Biochemist: What surface of the target does the binder cover? The target is Immunity protein 51 from Actinomyces, possibly just one domain of it, and the binder is a nanobody.

Target sequence: MTIPTTPDFIRLLDSEDTGSTSCFFDADVPATADVVASLGHEPNGYFWEGVVRRLVEKGELDEPDTDPEGGMFCVYGPRPAMERLAHVLTPYLTDPRALTALVVEADAEGFDFDD

Starting nanobody: QVQLVESGGGLVQAGGSLRLSCAASGFTVSDNSMHWYRQAPGKEREWVAAIMRKYGITHYADSVKGRFTISRDNAKNTVYLQMNSLKPEDTAVYYCNVALYARGDPGGGYWGQGTQVTVSS

Backbone model:
Amino acid sequence: MTIPTTPDFIRLLDSEDTGSTSCFFDADVPATADVVASLGHEPNGYFWEGVVRRLVEKGELDEPDTDPEGGMFCVYGPRPAMERLAHVLTPYLTDPRALTALVVEADAEGFDFDD
Amino acid sequence: QVQLVESGGGLVQAGGSLRLSCAASGFTVSDNSMHWYRQAPGKEREWVAAIMRKYGITHYADSVKGRFTISRDNAKNTVYLQMNSLKPEDTAVYYCNVALYARGDPGGGYWGQGTQVTVSS
Repeated sequence: MTIPTTPDFIRLLDSEDTGSTSCFFDADVPATADVVASLGHEPNGYFWEGVVRRLVEKGELDEPDTDPEGGMFCVYGPRPAMERLAHVLTPYLTDPRALTALVVEADAEGFDFDD
Repeated sequence: QVQLVESGGGLVQAGGSLRLSCAASGFTVSDNSMHWYRQAPGKEREWVAAIMRKYGITHYADSVKGRFTISRDNAKNTVYLQMNSLKPEDTAVYYCNVALYARGDPGGGYWGQGTQVTVSS
């Protein structure tokens, strides 16, 4: 049995008013912000939306309802989908080597992070 | 020029209420997620509440859920934190925060100067 590990900086919170779940985090993620910058990108919410768009393009996520800002990335949806999104994103948020591999491949293929 | 100014802090007895205000200038509060944090002496800053940009959804830390309410008044460009049923452990400096980075700008978040809340037993 695999227990999902979501880093403390990712907030995964239910809204009783709307029945939706918000998944959000500050875009300047400590483990990976330096790598984002060294790869020529900005560690902002638009970059993380780009990562999500790339993962959707690769079939690893269904397209979510995103709400990026310069300093914050947020996505909304049903709780199971948000838990899966957080799980899929976690390696890229916390492991600089995993993020580097994704970004280098995407850039080489001409993917526009629009960050 | 982006500016956040907190007010409304003070000394209150346990069980009492306070309403904090965060007056914003240089940006539109309804176009951004807005957050409250707090920091007690000798402790790390902790997140308290948020009002999200796109749908205005509100979220709260477990320690304040049911007692605190975040809201915004777009006409006054101001965010509020209504604090009810206050406890001594709510004693802290309260900070308003917005993460305001332009596209292509690594920037940083903006913080107010903070407002002291002291809850006596």

Structural biologist: It covers a group of strands bearing the target's L13, F24, M72, C74 and Y76, bordered by acidic residues such as D65, D67, E69 and D114. Binder residues W47, M52 and H59 lie on the strands, while S33, R53, K54, Y55 and R103 meet the acids. Numbering runs sequentially along each chain, without an antibody scheme. All structures and binding outcomes here are computed, not measured.

Biochemist: Explain what S33D, in CDR1, does to binding.

Structural biologist: It is predicted to impair binding severely. The binder's S33 hydrogen-bonds to the target's E69 through both side chain and backbone, whereas the mutant has no reliable placement on the target. Putting a carboxylate beside that glutamate probably turns attraction into repulsion.

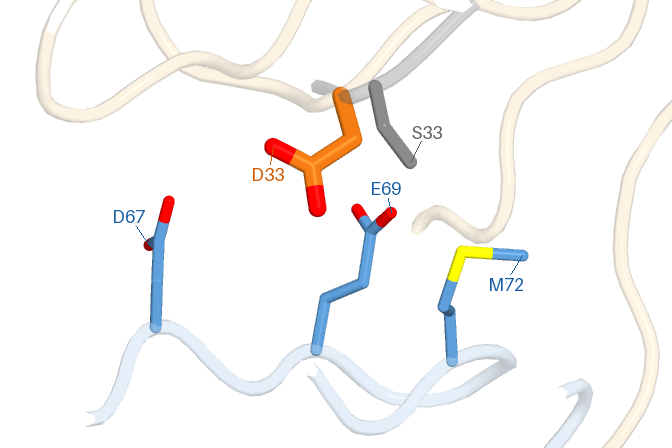
S33D beside the target's D67, E69 and M72, with the old side chain gray, the new one orange and target residues blue. Only one of the repeated predictions is pictured each time, with dashes for its possible hydrogen bonds; the text goes by what most predictions agree on, which may be fewer bonds.

Biochemist: Is the effect of Y55R, in CDR2, positive, negative or null?

Structural biologist: Negative, in the prediction. The tyrosine hydrogen-bonds to the target's D65 and rests against both D65 and Y76. Arginine might seem to suit an aspartate, but no trustworthy complex emerges, so I can only suspect that the ring is missed.

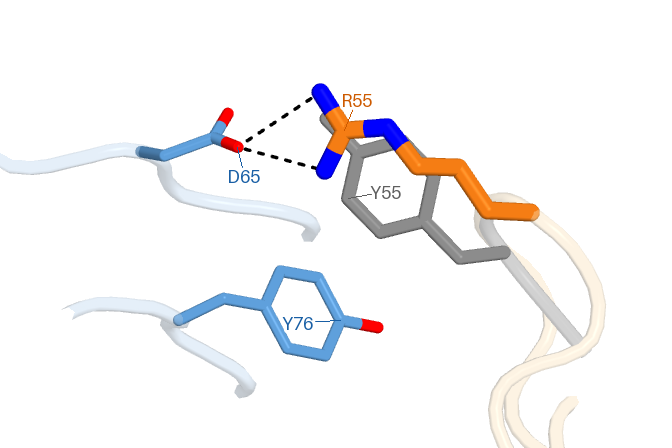
Y55R with the target's D65 and Y76.

Biochemist: Could you say whether S33Q+Y101K is favourable?

Structural biologist: No, it is expected to be strongly unfavourable. It replaces the serine bonded to the target's E69 and a CDR3 tyrosine lying against the target's G70. The mutant's position is uncertain, and the blame cannot be divided between the changes.

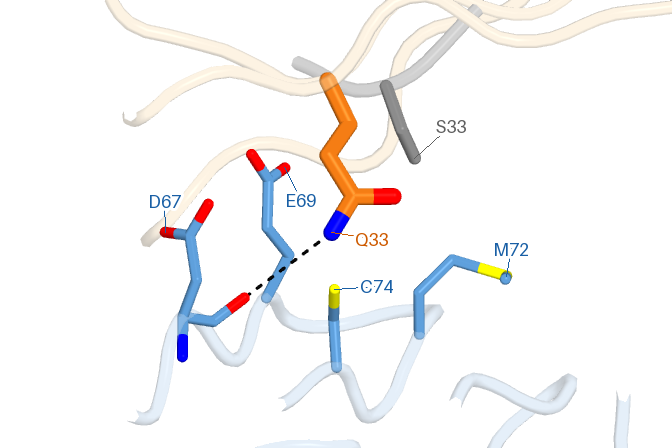
S33Q near the target's D67, E69, M72 and C74.

Biochemist: What does Y55W+G104L do?

Structural biologist: It greatly weakens predicted binding. Tryptophan lacks the hydroxyl that tyrosine offers the target's D65, and leucine adds bulk where a CDR3 glycine only grazes the target's E42, N44 and D115. Either could matter, but there is no dependable model to inspect.

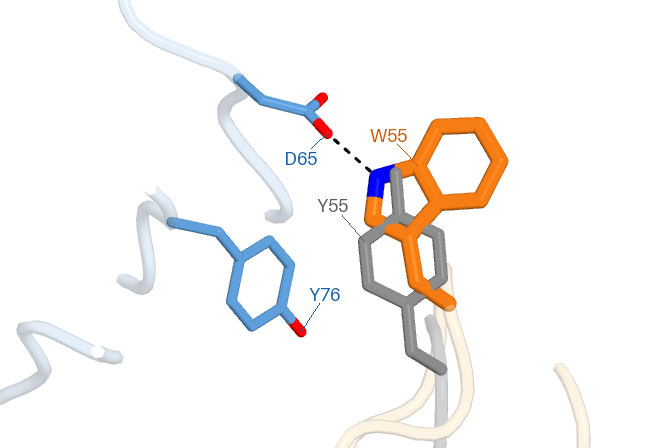
Y55W with the target's D65 and Y76.

Biochemist: Which way does I57F move affinity?

Structural biologist: Sharply down, by the computation. This CDR2 isoleucine sits against the target's T18 and Y76. With phenylalanine the binder finds no convincing fit, perhaps because a rigid ring is too large for that space.

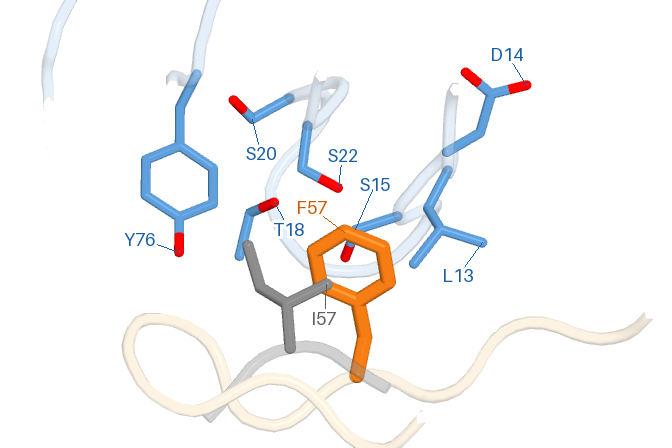
I57F among target residues including S15, T18, S22 and Y76.

Biochemist: Is T58R a favourable change?

Structural biologist: Yes, it is predicted to be favourable. The CDR2 threonine has no lasting contact with the target, while arginine forms a salt bridge to the target's D17. A long, positive side chain appears to recruit an acid that threonine cannot reach. This mutant becomes the current lead, and later changes build on it.

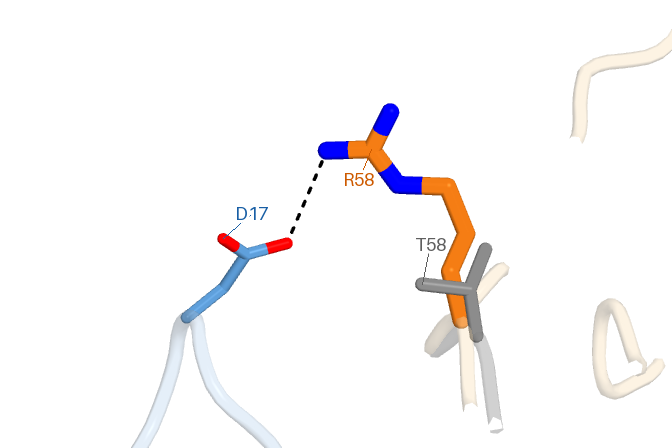
T58R with the target's D17.

Biochemist: Explain what S33T+I57E does to that lead.

Structural biologist: It impairs modelled binding. Threonine keeps the hydrogen bonds to the target's E69 and adds contact with M72. Glutamate still touches the target's Y76, as isoleucine does, and also meets S15. The binder's R58 gains backbone hydrogen bonds with the target's E16 and D17, and the binder's Y60 touches E16. These gains do not explain the decline, and neither change is isolated.

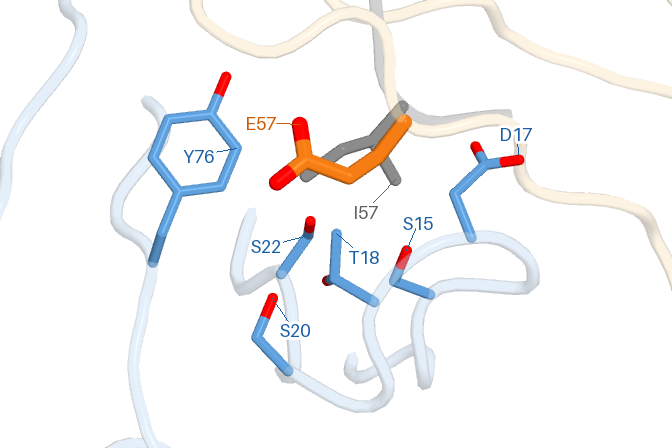
I57E among target residues including S15, D17, T18 and Y76.

Biochemist: With R58 in place, is the effect of Y55R positive, negative or null?

Structural biologist: Negative again, as predicted here. Arginine does form a salt bridge with the target's D65, but tyrosine's packing against D65 and Y76 goes, and the binder's R53 stops packing against the target's D67. I infer that a charge pair cannot replace a ring that both packs and hydrogen-bonds.

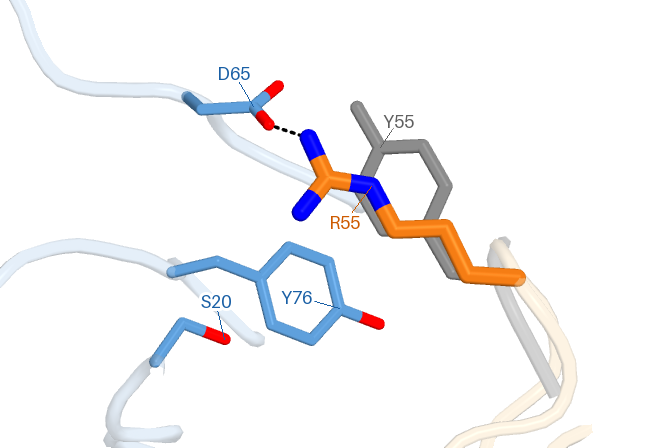
Y55R with the target's S20, D65 and Y76.

Biochemist: Would S33Y be favourable?

Structural biologist: No, the prediction is unfavourable. Tyrosine hydrogen-bonds to the side chain and backbone of the target's D67 and leans on E69 and C74, but it gives up serine's hydrogen bonds to E69. A small hydroxyl side chain seems better matched to this spot.

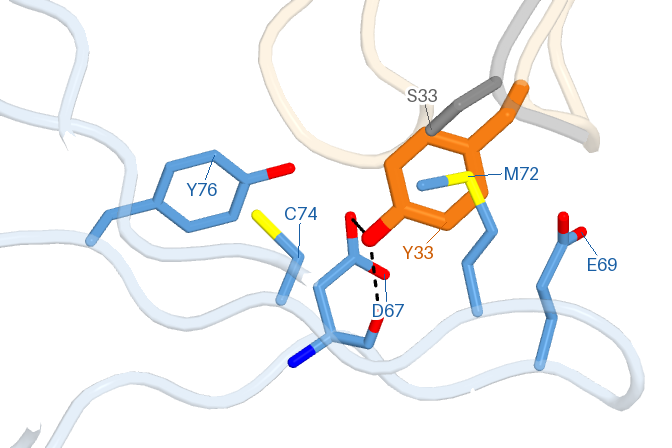
Y55's neighbours aside, S33Y is drawn with the target's D67, E69, M72, C74 and Y76.

Biochemist: What does R53I+Y55A do to binding?

Structural biologist: It is expected to weaken it. In CDR2, isoleucine preserves arginine's packing against the target's D67 and E69, but loses the salt bridge to D67 and a hydrogen bond to the P68 backbone. Alanine keeps none of tyrosine's hold on the target's D65 and Y76. Both losses are plausible causes, in unknown shares.

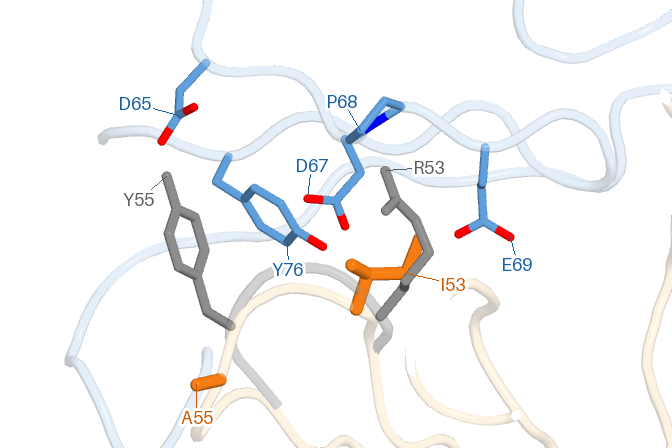
R53I+Y55A with the target's D65, D67, P68, E69 and Y76.

Biochemist: What is the effect of M52S+I57R on affinity?

Structural biologist: Strongly negative, according to the model. The CDR2 methionine covers the target's F24, C74 and Y76, and the isoleucine also touches Y76. Serine might leave that hydrophobic patch bare, and arginine might crowd its edge. With no credible placement for the mutant, both remain guesses.

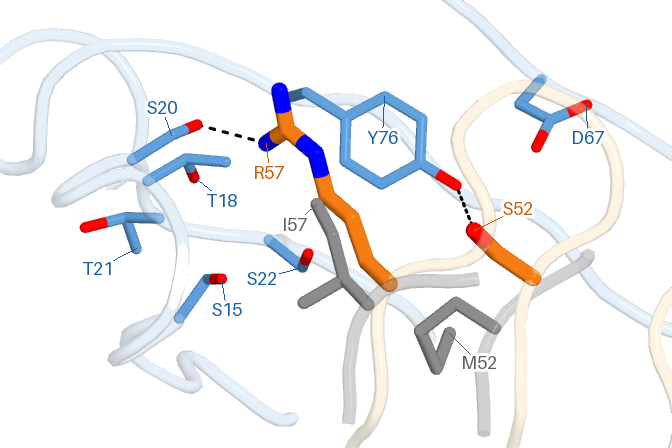
M52S+I57R among target residues including S15, T18, D67 and Y76.

Biochemist: Could you say whether A99P+A102G, in CDR3, is favourable?

Structural biologist: Yes, it is computed to be favourable. A99 touches only the target's G71, whereas proline nestles against E69, G71 and M72, with its backbone hydrogen-bonded to those of G70 and G71. A102 has no steady partner, and glycine there merely brushes the target's N44 and Y46. Contact with the target's M72 also passes from the binder's H35 to its M52. Proline may brace the loop while glycine lets it turn, though neither can be credited alone. Both join R58 in the current lead.

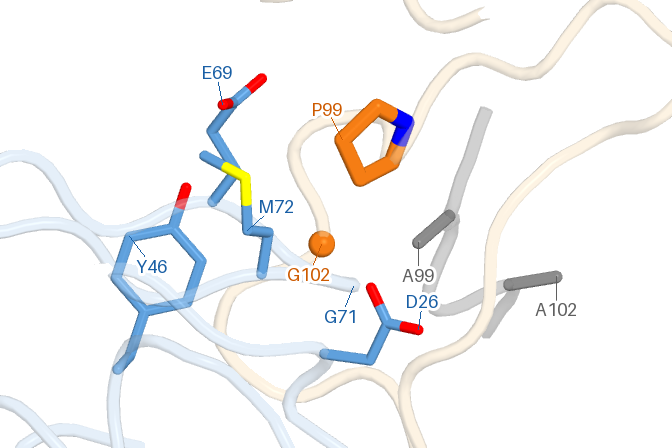
A99P+A102G with the target's D26, Y46, E69, G71 and M72.

Biochemist: Explain what L100P, next door, does.

Structural biologist: It badly impairs predicted binding. Leucine makes no persistent contact, and proline gains a backbone hydrogen bond with the target's G71. However, the binder's P99 loses its backbone bonds to the target's G70 and G71, and the binder's M52 comes off the target's Y76. A second consecutive proline probably forces the loop into a less suitable shape.

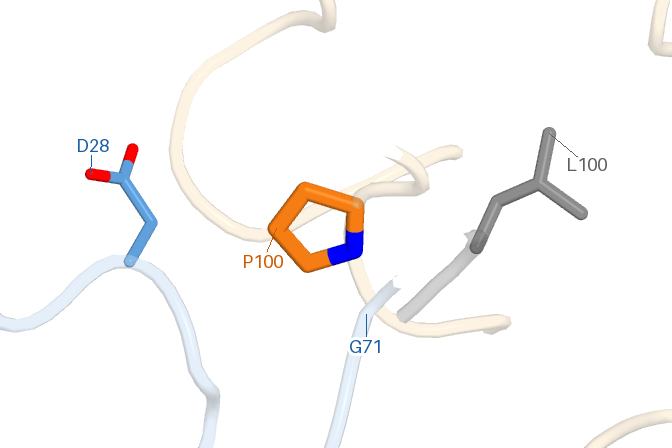
L100P with the target's D28 and G71, the old binder superimposed on the new pose.

Biochemist: Is the effect of Y101R positive, negative or null?

Structural biologist: Essentially null, in the prediction. Tyrosine and arginine alike only skim the target's Y46 and G70, so this side chain seems to contribute little in the current lead. Y101 stays.

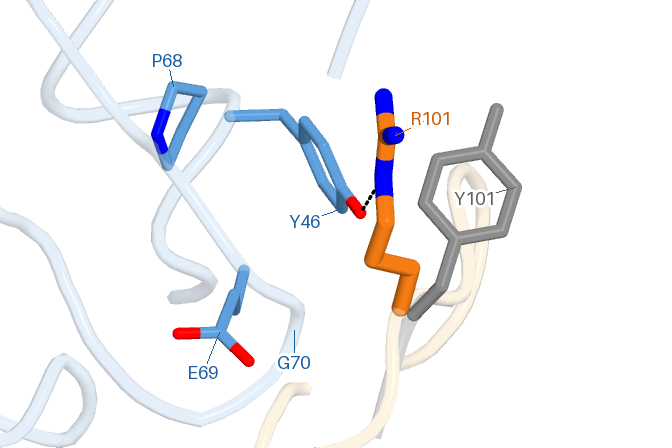
Y101R with the target's Y46, P68, E69 and G70.

Biochemist: Is Y55H a favourable change?

Structural biologist: No, it is predicted to be highly unfavourable. Histidine retains neither the hydrogen bond to the target's D65 nor the packing on D65 and Y76. Nearby, the binder's R53 loses contact with the target's E69, and the binder's K54 loses its bond to the target's T66 backbone. The smaller ring apparently cannot span the gap, which may loosen this stretch of CDR2.

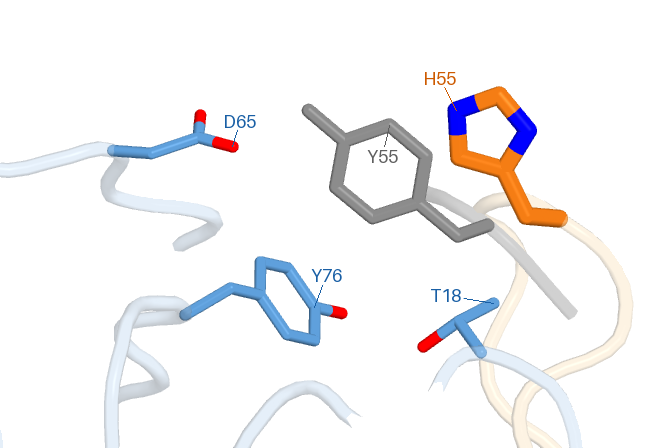
Y55H with the target's T18, D65 and Y76.

Biochemist: What does Y55W+I57V do?

Structural biologist: It reduces modelled binding. Tryptophan keeps the target's Y76 but lets go of D65. Isoleucine now packs against the target's S15 and Y76, while valine makes only glancing contact around S15 and T18. The binder's K54 also loses its backbone bond to the target's D67. R58 regains its salt bridge to the target's D17, which is not steady in the current lead, but that seemingly fails to offset the combined losses.

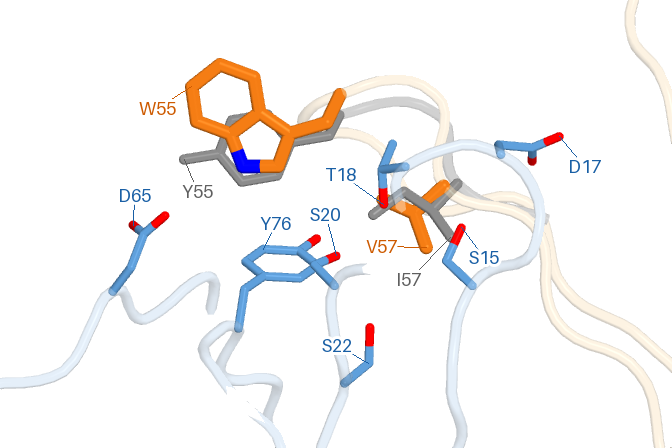
Y55W+I57V among target residues including S15, T18, D65 and Y76.

Biochemist: Which way does I57D move affinity?

Structural biologist: Upward, by the computation. Aspartate gives up isoleucine's contact with the target's Y76, but fits against S15 and T18 and hydrogen-bonds to both. The binder's R58 gains a salt bridge and a backbone hydrogen bond to the target's D17, although the binder's K54 loses its bond to the target's T66 backbone. Even on an acidic target, a short carboxylate can evidently suit a local pair of hydroxyl-bearing residues. The longer glutamate, seen only alongside S33T, makes no such hydrogen bonds. D57 enters the current lead.

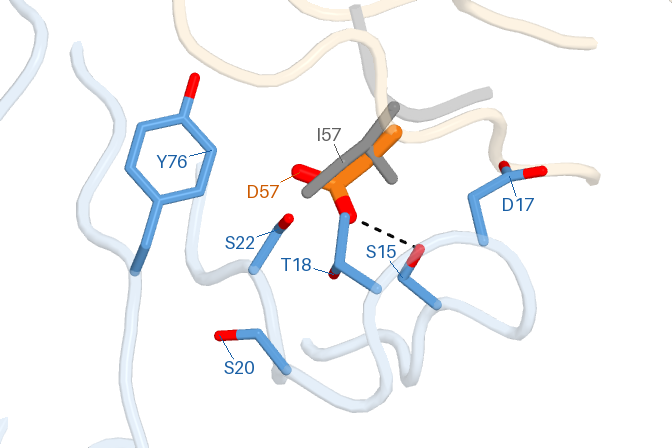
I57D among target residues including S15, D17, T18 and Y76.

Biochemist: Could you say whether G104R is favourable?

Structural biologist: No, it is expected to be unfavourable. The glycine makes a backbone-to-backbone hydrogen bond with the target's D115, whereas arginine finds no stable partner. Backbone bonds from the binder's Y101 to the target's G70, and from the binder's G108 to the target's G71, also disappear. CDR3 may need glycine's flexibility to lie along this surface.

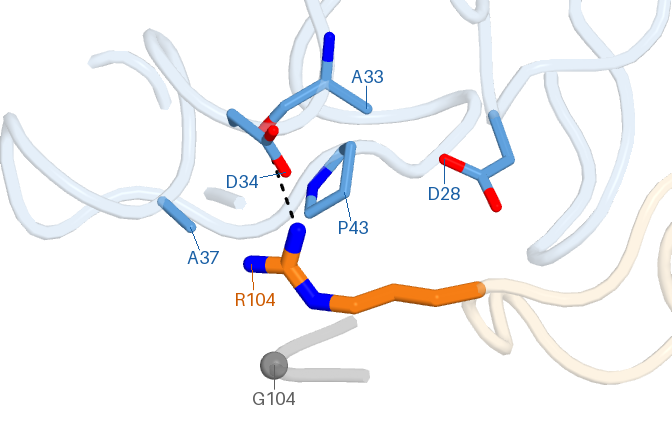
G104R with target residues including D28, D34 and P43, the old binder superimposed on the new pose.

Biochemist: Explain what G109S does to binding.

Structural biologist: It leaves predicted binding about the same. Neither residue at this CDR3 position keeps hold of the target. The binder's G108 loses its backbone bond to the target's G71 at little apparent cost, so that bond alone probably does not explain the G104R result. G109 stays.

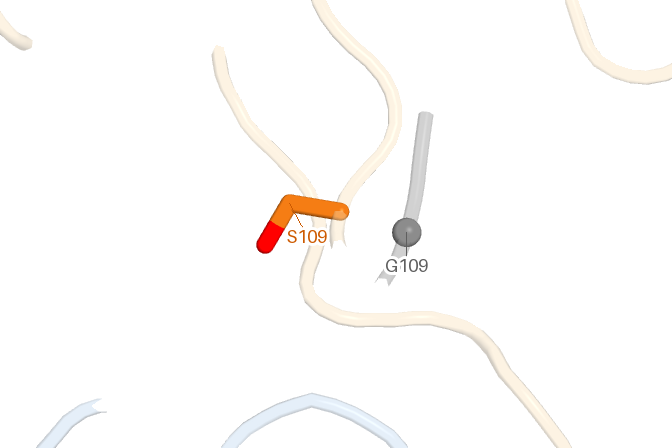
G109S, with no target residue near enough to be drawn.

Biochemist: Which design comes out best overall?

Structural biologist: The one carrying I57D+T58R+A99P+A102G. It is predicted to bind far better than the starting nanobody, and its interface is modelled with confidence.

Final nanobody: QVQLVESGGGLVQAGGSLRLSCAASGFTVSDNSMHWYRQAPGKEREWVAAIMRKYGDRHYADSVKGRFTISRDNAKNTVYLQMNSLKPEDTAVYYCNVPLYGRGDPGGGYWGQGTQVTVSS

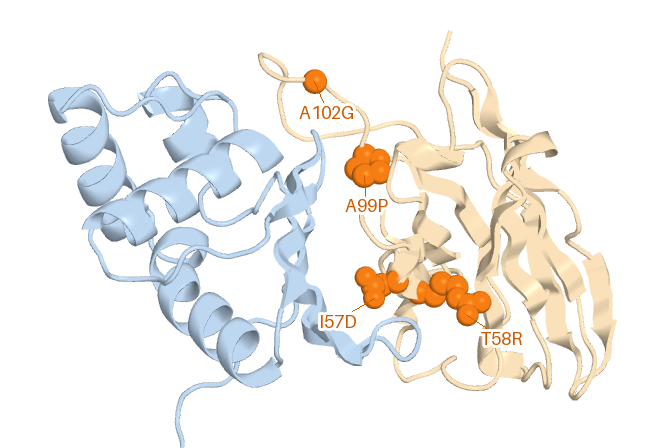
The whole final complex, with the target pale blue, the binder pale orange and side chains that differ from the start as orange spheres.

Biochemist: What does this target want from a binder?

Structural biologist: The predictions favor a hydrophobic centre with carefully placed polar groups around it. The binder's W47, M52 and H59 cover the strands around the target's L13, F24 and C74, although none of them is changed alone. At the acidic border, the favored binder has a small hydroxyl at 33 for the target's E69, basic residues at 53, 54, 58 and 103 for D67, D65, D17 and D114, and tyrosine at 55 to engage D65 and Y76 together. At binder position 57, a short acid suits the target's S15 and T18.

In CDR3, the predictions favor P99 with G102, and glycine at 104, in a loop whose backbone bonds to the target's G70, G71 and D115. Binder positions 101 and 109 look more tolerant. They argue against an acid or a large ring at 33, replacing Y55, phenylalanine at 57 and proline at 100. They also argue against adding arginine simply because the target is acidic: it is expected to help where it reaches a free carboxylate without displacing a useful contact, as at 58, and to hurt at 55 and 104.